# Designing a minibinder for a bacterial avidin family protein

An aspartate juts from a loop at the edge of this site on a bacterial avidin family protein. Beside it lie strands bearing charged and nonpolar side chains, then a helix rich in leucine and methionine.

Target sequence: MTTDLSGTWLGTYWHNGEPTRFEATLVQGGNGLSGRMQDDGPLGEAQVVGDIVGRKVSFSKTYIGAQSHSIDYAGTISEEGDSISGSWIIRGTRHSGNWEAKRGGDDLMQQLRRRMEQQTPVGAK

Starting binder, 85 residues: GFRALLPRFADTLIEANATIERGNPLSEPDRREAIGLMRRARRYYDETRARIAGADPADAEDAELLLWYFSFVRIRLRRALRARR

All structures and outcomes here are computed rather than measured, with each edit's effect inferred from a modelled interface.

Each candidate is made from the best design so far, called the parent, and compared with it. Edits are always in the binder, and target residues are marked as such.

## Candidate 1

Ile14, in the binder's first helix, grazes target Met109 and Arg113, while loop residue Asp56 has no steady contact. Do Ile14 to Val and Asp56 to Glu affect binding?

Prediction: They don't appear to, so the parent stays. Neither new residue steadily touches the target, and conservative changes at the margins probably cost little.

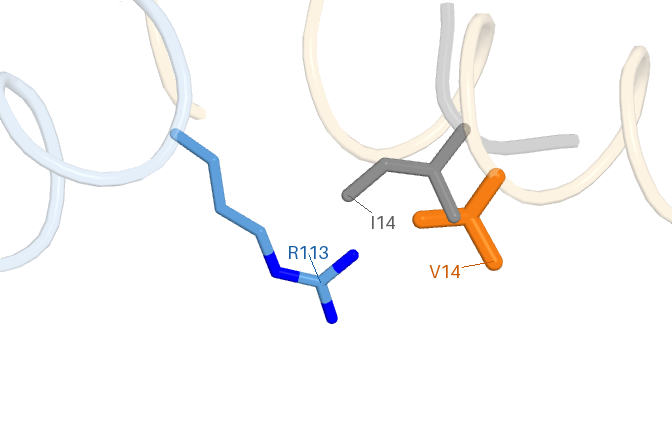
Ile14 to Val near target Arg113, with the old side chain gray, the new one orange and the target blue. Only one of the repeated predictions is pictured each time, with dashes for its possible hydrogen bonds; the text follows the consensus of the predictions, so the two can differ.

## Candidate 2

Arg79, in the binder's third helix, forms a salt bridge with target Glu23. Could Arg79 to Asn boost affinity?

Prediction: No, it likely reduces binding. The model cannot place this binder reliably. Short, neutral asparagine presumably cannot replace the charge pair.

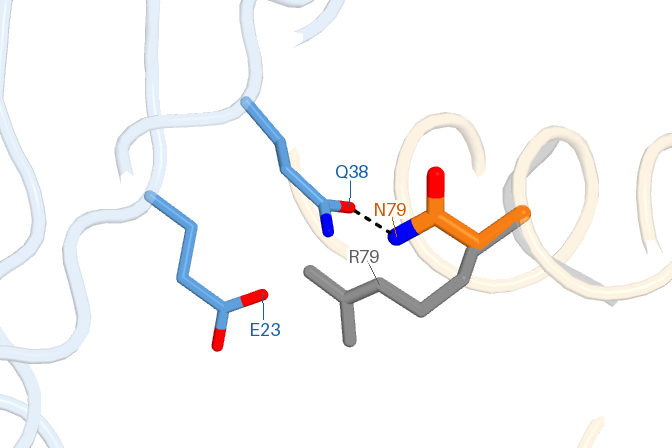
Arg79 to Asn, with target Glu23 and Gln38.

## Candidate 3

Ile75, also in the third helix, rests against target Phe22, Gln38, Asp39 and Asp40. Is Ile75 to Arg a gain, a loss or a wash?

Prediction: A loss. No dependable bound arrangement emerges. Despite the nearby acids, this spot may suit a compact nonpolar side chain better than a long, charged one.

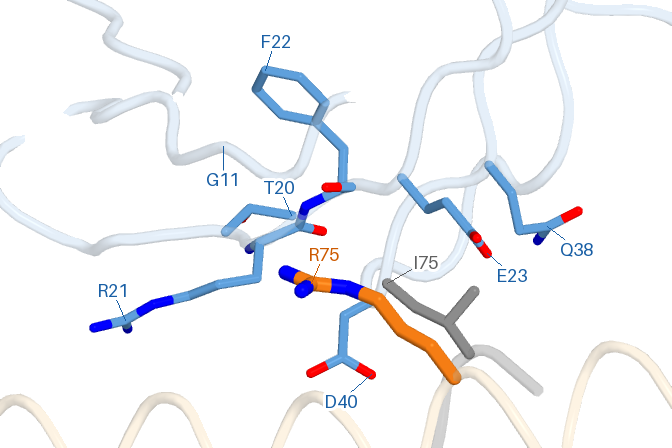
Ile75 to Arg, overlaid on the parent's pose, with target Phe22, Glu23, Gln38 and Asp40.

## Candidate 4

With Ile75 still lying against target Phe22 and Gln38 through Asp40, would Ile75 to His make a stronger or weaker binder?

Prediction: Weaker. Placement is again uncertain. A flat, polar ring probably fits poorly in the space isoleucine fills.

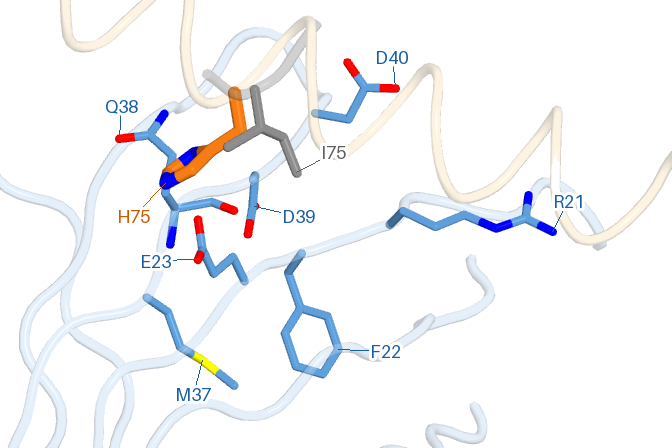
Ile75 to His, overlaid on the parent's pose, with target Phe22 and Gln38 through Asp40.

## Candidate 5

Arg82, near the third helix's end, hydrogen bonds to target Gln38 and pairs with target Glu45. Does Arg82 to Tyr affect binding?

Prediction: It doesn't appear to. Tyrosine finds no steady partner, which suggests that these peripheral polar contacts are dispensable.

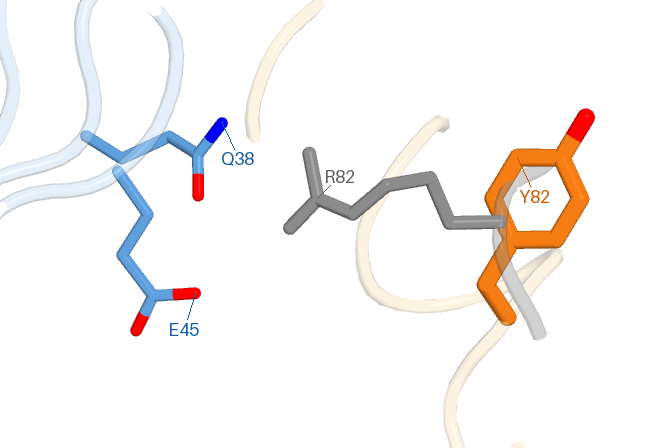
Arg82 to Tyr, with target Gln38 and Glu45.

## Candidate 6

Third-helix Arg74 forms a salt bridge with target Asp40, and Arg82 reaches target Gln38 and Glu45. Could Arg74 to Glu with Arg82 to Leu boost affinity?

Prediction: No, binding likely falls. The model settles on no trustworthy pose. Repulsion between Glu74 and target Asp40 is a plausible cause, though neither edit is tested alone.

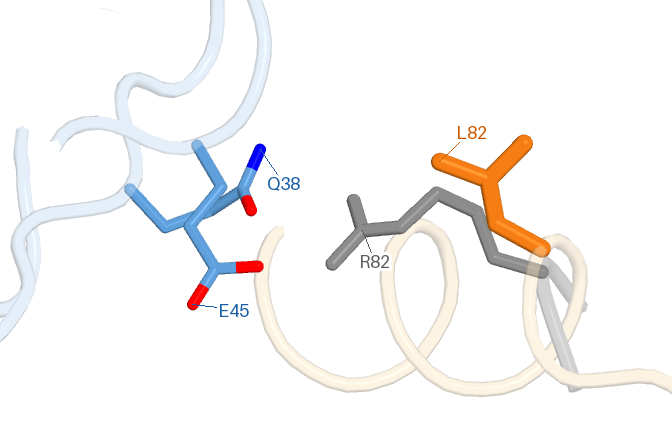
Arg82 to Leu, with target Gln38 and Glu45.

## Candidate 7

Arg78, a turn beyond Arg74, brushes target Gln38 through Gly41. Arg78 to Leu: gain, loss or wash?

Prediction: A wash. Leucine just reaches target Gly41. The arginine's light contacts probably contribute little in this parent.

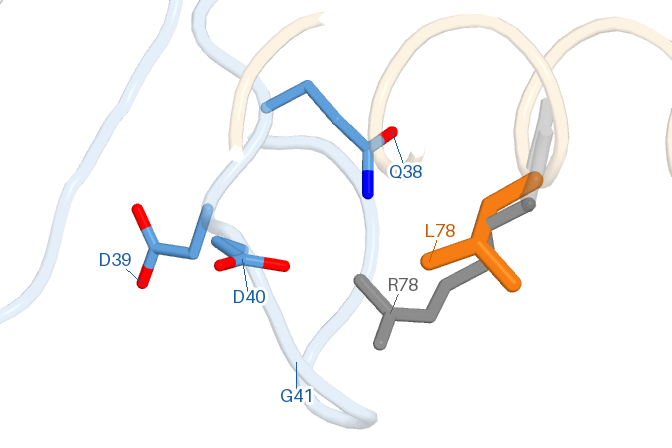
Arg78 to Leu, with target Gln38 through Gly41.

## Candidate 8

Trp68, in the third helix, covers target Leu10, Gly11 and Arg21 on the strands. Would Trp68 to Asp make a stronger or weaker binder?

Prediction: Neither; it is comparable, and the starting design remains the parent. Asp68 forms a salt bridge with target Arg21, which may offset the loss of the ring's packing.

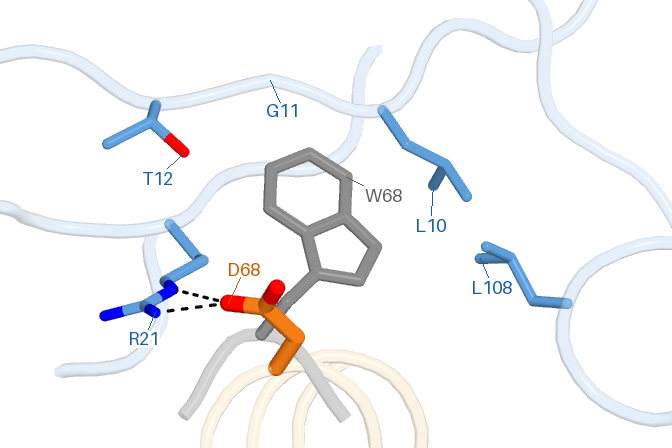
Trp68 to Asp, with target Leu10, Gly11 and Arg21.

## Candidate 9

Asp62, early in the third helix, pairs with target Arg115, while Trp68 lies over target Leu10, Gly11 and Arg21. Do Asp62 to Leu and Trp68 to Phe affect binding?

Prediction: They seem to: binding improves greatly, and both edits carry forward. Leu62 lies against target Met116 and Gln119, and Phe68 meets target Leu10, Arg21 and Lys102. Binder Pro7 and Ile14 also settle against the target helix. Broader nonpolar contact may explain the gain, but neither edit can take the credit alone.

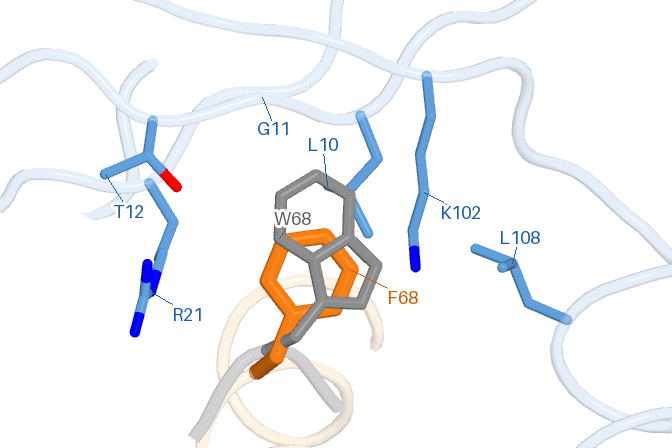
Trp68 to Phe, with target Leu10, Arg21 and Lys102.

## Candidate 10

Phe72, midway along the third helix, contacts target Leu10 and Glu23. Could Phe72 to Pro boost affinity?

Prediction: No, it likely reduces binding sharply. Proline still touches target Leu10, but binder Arg82 loses its salt bridge to target Glu45. Lacking a backbone amide hydrogen, proline probably distorts the main binding helix.

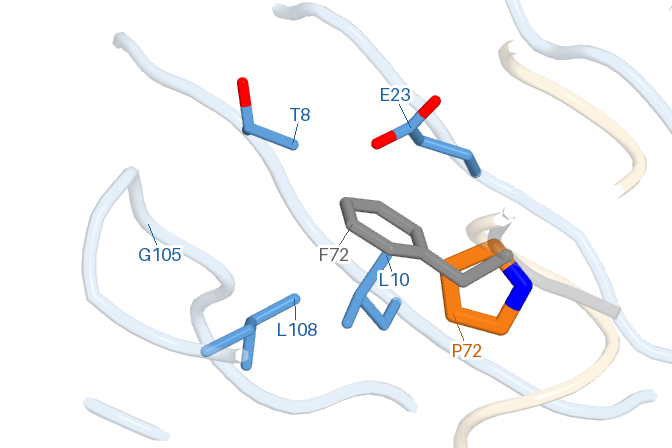
Phe72 to Pro, with target Leu10, Glu23 and Leu108.

## Candidate 11

Tyr69, in the third helix, leans on target Leu108 and Leu112. Is Tyr69 to Val a gain, a loss or a wash?

Prediction: A gain, and this becomes the parent. Valine contacts target Leu108 and Met109, and binder Arg76 gains a hydrogen bond to the backbone of target Gly105. The smaller side chain may let the helix seat more snugly.

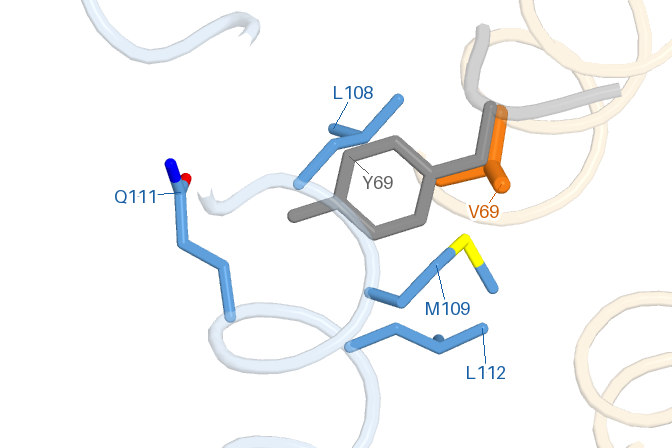
Tyr69 to Val, with target Leu108, Met109 and Leu112.

## Candidate 12

Ile14 now nestles among target Met109, Leu112 and Arg113. Would Ile14 to Asp make a stronger or weaker binder?

Prediction: Much weaker. Aspartate only skims target Met109, and binder Asn17, Leu62 and Val69 each lose contact with part of the target helix. Putting a charge against this largely nonpolar patch is probably costly.

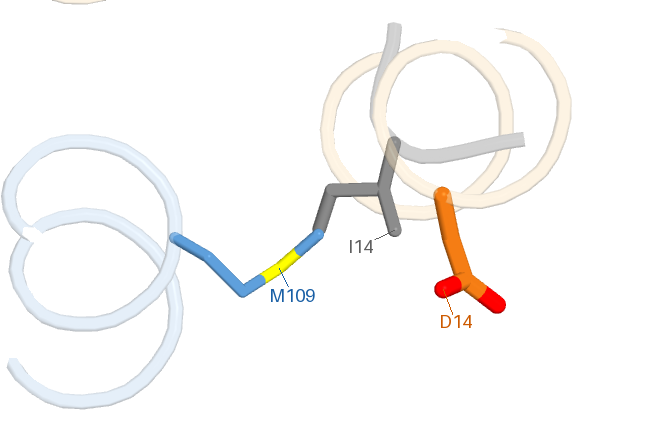
Ile14 to Asp near target Met109, with the parent overlaid on the new pose.

## Candidate 13

In this parent, Phe72 touches target Leu10, Arg21, Phe22, Glu23 and Leu108. Does Phe72 to Ile affect binding?

Prediction: It seems to: binding improves, and the edit is kept. Isoleucine confines itself to target Leu10 and Leu108. It may match these leucines without crowding their charged neighbours, so fit could matter more than reach.

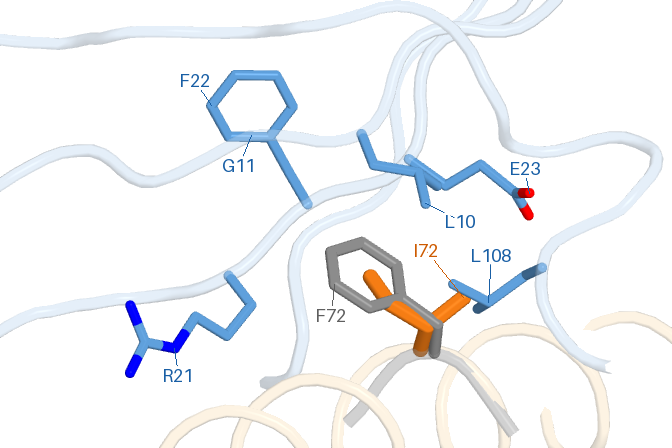
Phe72 to Ile, with target Leu10, Arg21, Glu23 and Leu108.

## Candidate 14

Ile14 sits against target Leu112 and Arg113. Could Ile14 to Ala boost affinity?

Prediction: No, it likely reduces binding. Alanine makes no lasting contact, and binder Pro7, Ala10 and Asn17 lose contacts too. A methyl group seems too short here. The valine tolerated earlier is larger, and replaces an isoleucine that is only loosely engaged in that parent.

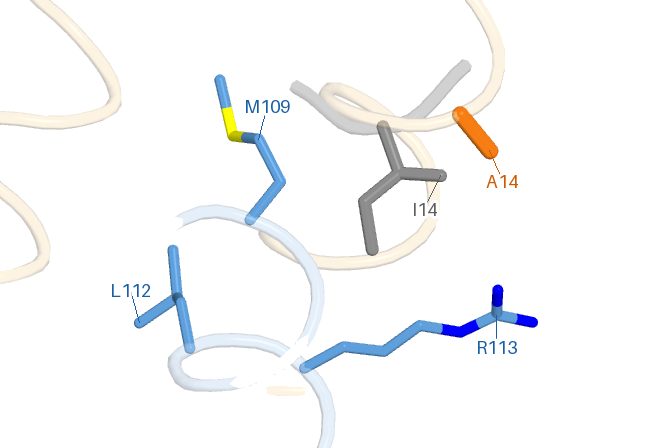
Ile14 to Ala, with target Met109, Leu112 and Arg113.

## Candidate 15

Asn17, in the first helix, touches target Met109. Asn17 to Gln: gain, loss or wash?

Prediction: A wash. Glutamine keeps the same contact, so there appears to be room for either amide.

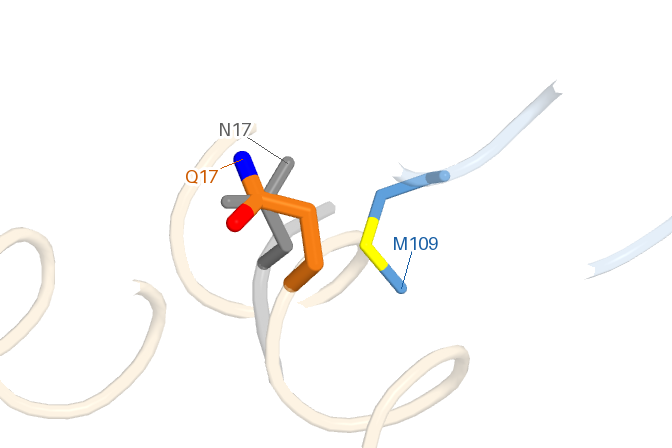
Asn17 to Gln, with target Met109.

## Candidate 16

In the third helix, Leu66 meets target Leu112, and Phe68 meets target Leu10 and Arg21. Would Leu66 to Glu with Phe68 to Trp make a stronger or weaker binder?

Prediction: Weaker. Glu66 still touches target Leu112, and Trp68 adds target Gly11 and Leu108, but binder Arg76 loses its hydrogen bond to target Gly105. A charge beside leucine, the bulkier ring or both could be responsible.

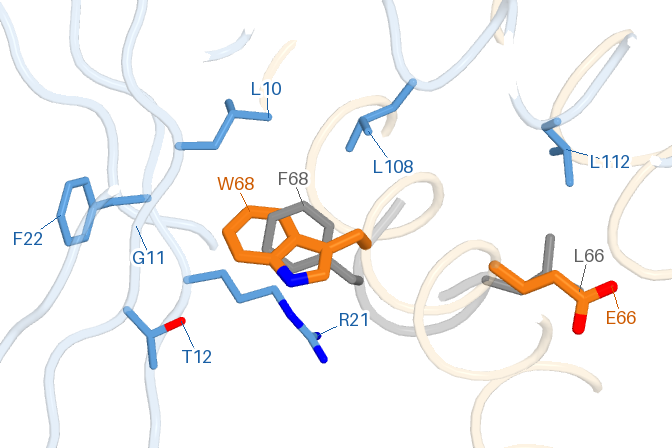
Leu66 to Glu and Phe68 to Trp, with target Leu10, Arg21, Leu108 and Leu112.

## Candidate 17

Ile75 fits against target Phe22 and Gln38 through Asp40, while Arg82 now only grazes target Gln38 and Glu45. Do Ile75 to Tyr and Arg82 to Glu affect binding?

Prediction: They seem to: binding weakens greatly. The complex is too uncertain for contacts to be read. Earlier results at position 75 cast suspicion on the bulky tyrosine, although Glu82 might also repel target Glu45.

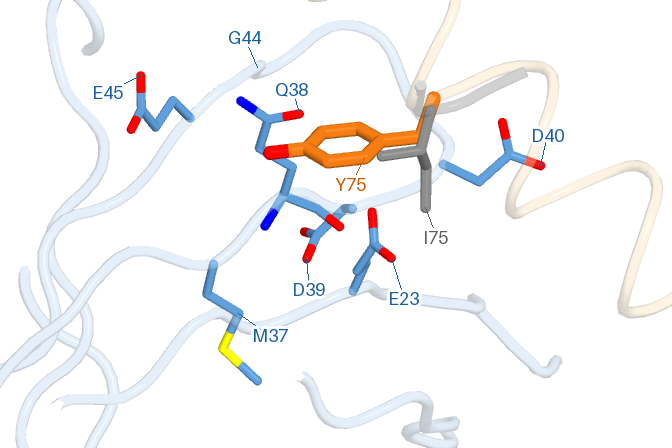
Ile75 to Tyr, overlaid on the parent's pose, with target Gln38 through Asp40 and Glu45.

## Candidate 18

Ala10, in the first helix, contacts target Leu112 and Met116. Could Ala10 to Val boost affinity?

Prediction: No, binding likely stays level. Valine keeps the same partners, so its extra bulk seems to be tolerated without benefit.

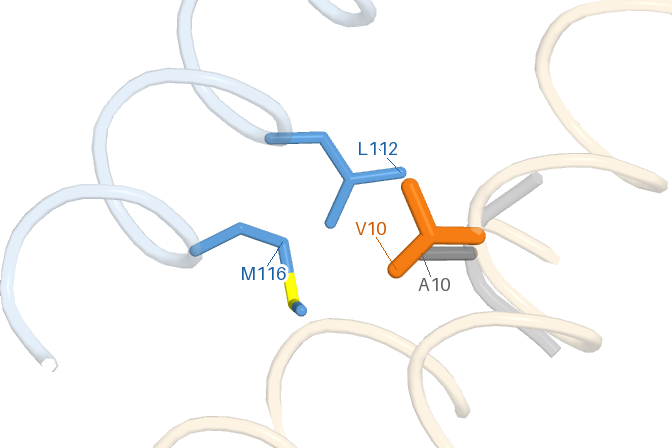
Ala10 to Val, with target Leu112 and Met116.

## Candidate 19

Leu66 rests on target Leu112. Is Leu66 to Val a gain, a loss or a wash?

Prediction: A wash, so the parent stays. Valine only brushes target Leu112 and Met116, but binder Leu65 and Val69 pick up contact with that leucine, perhaps compensating.

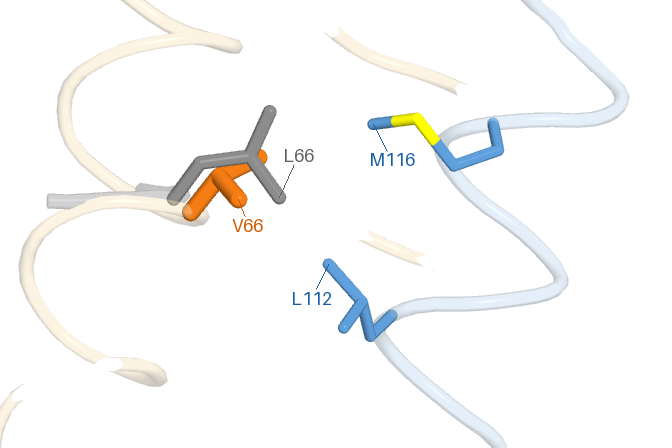
Leu66 to Val, with target Leu112 and Met116.

## The best design

Candidate 13 ranks highest and is predicted to bind far better than the start. It carries Asp62 to Leu, Trp68 to Phe, Tyr69 to Val and Phe72 to Ile.

Final sequence: GFRALLPRFADTLIEANATIERGNPLSEPDRREAIGLMRRARRYYDETRARIAGADPADAELAELLLFVFSIVRIRLRRALRARR

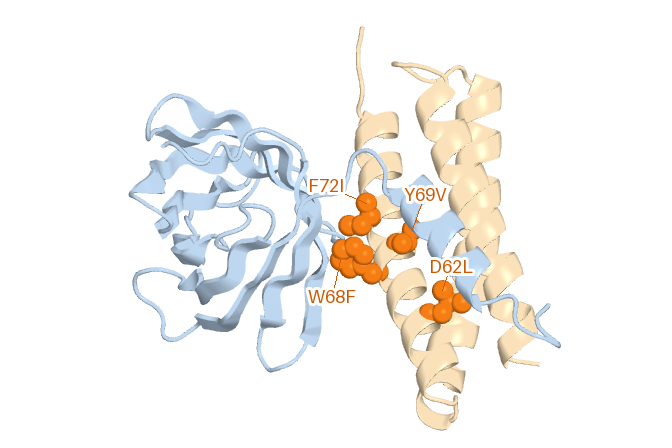
The final complex, with the target pale blue, the binder pale orange and side chains that differ from the start as orange spheres.

## What this target wants

Along the target helix, from Leu108 to Gln119, the predictions favor nonpolar binder residues: isoleucine at 14, a compact valine at 69 and leucine at 62. Over target Leu10, they favor isoleucine at 72 and phenylalanine at 68, although the gain from Leu62 and Phe68 is seen only as a pair. At 69 and 72, branched aliphatic side chains do better than aromatic rings.

Around the target's acidic strand and loop, the predictions favor keeping binder Ile75 amid arginines, with Arg74 facing target Asp40, and Arg76 and Arg79 facing target Glu23. Binder positions 10, 17, 66, 78 and 82 each tolerate the lone substitution tried.

The predictions argue against proline at 72, aspartate or alanine at 14, large polar or charged residues at 75, and asparagine in place of Arg79. Glutamate at 66 or 74 also looks risky, though that evidence comes only from combined edits.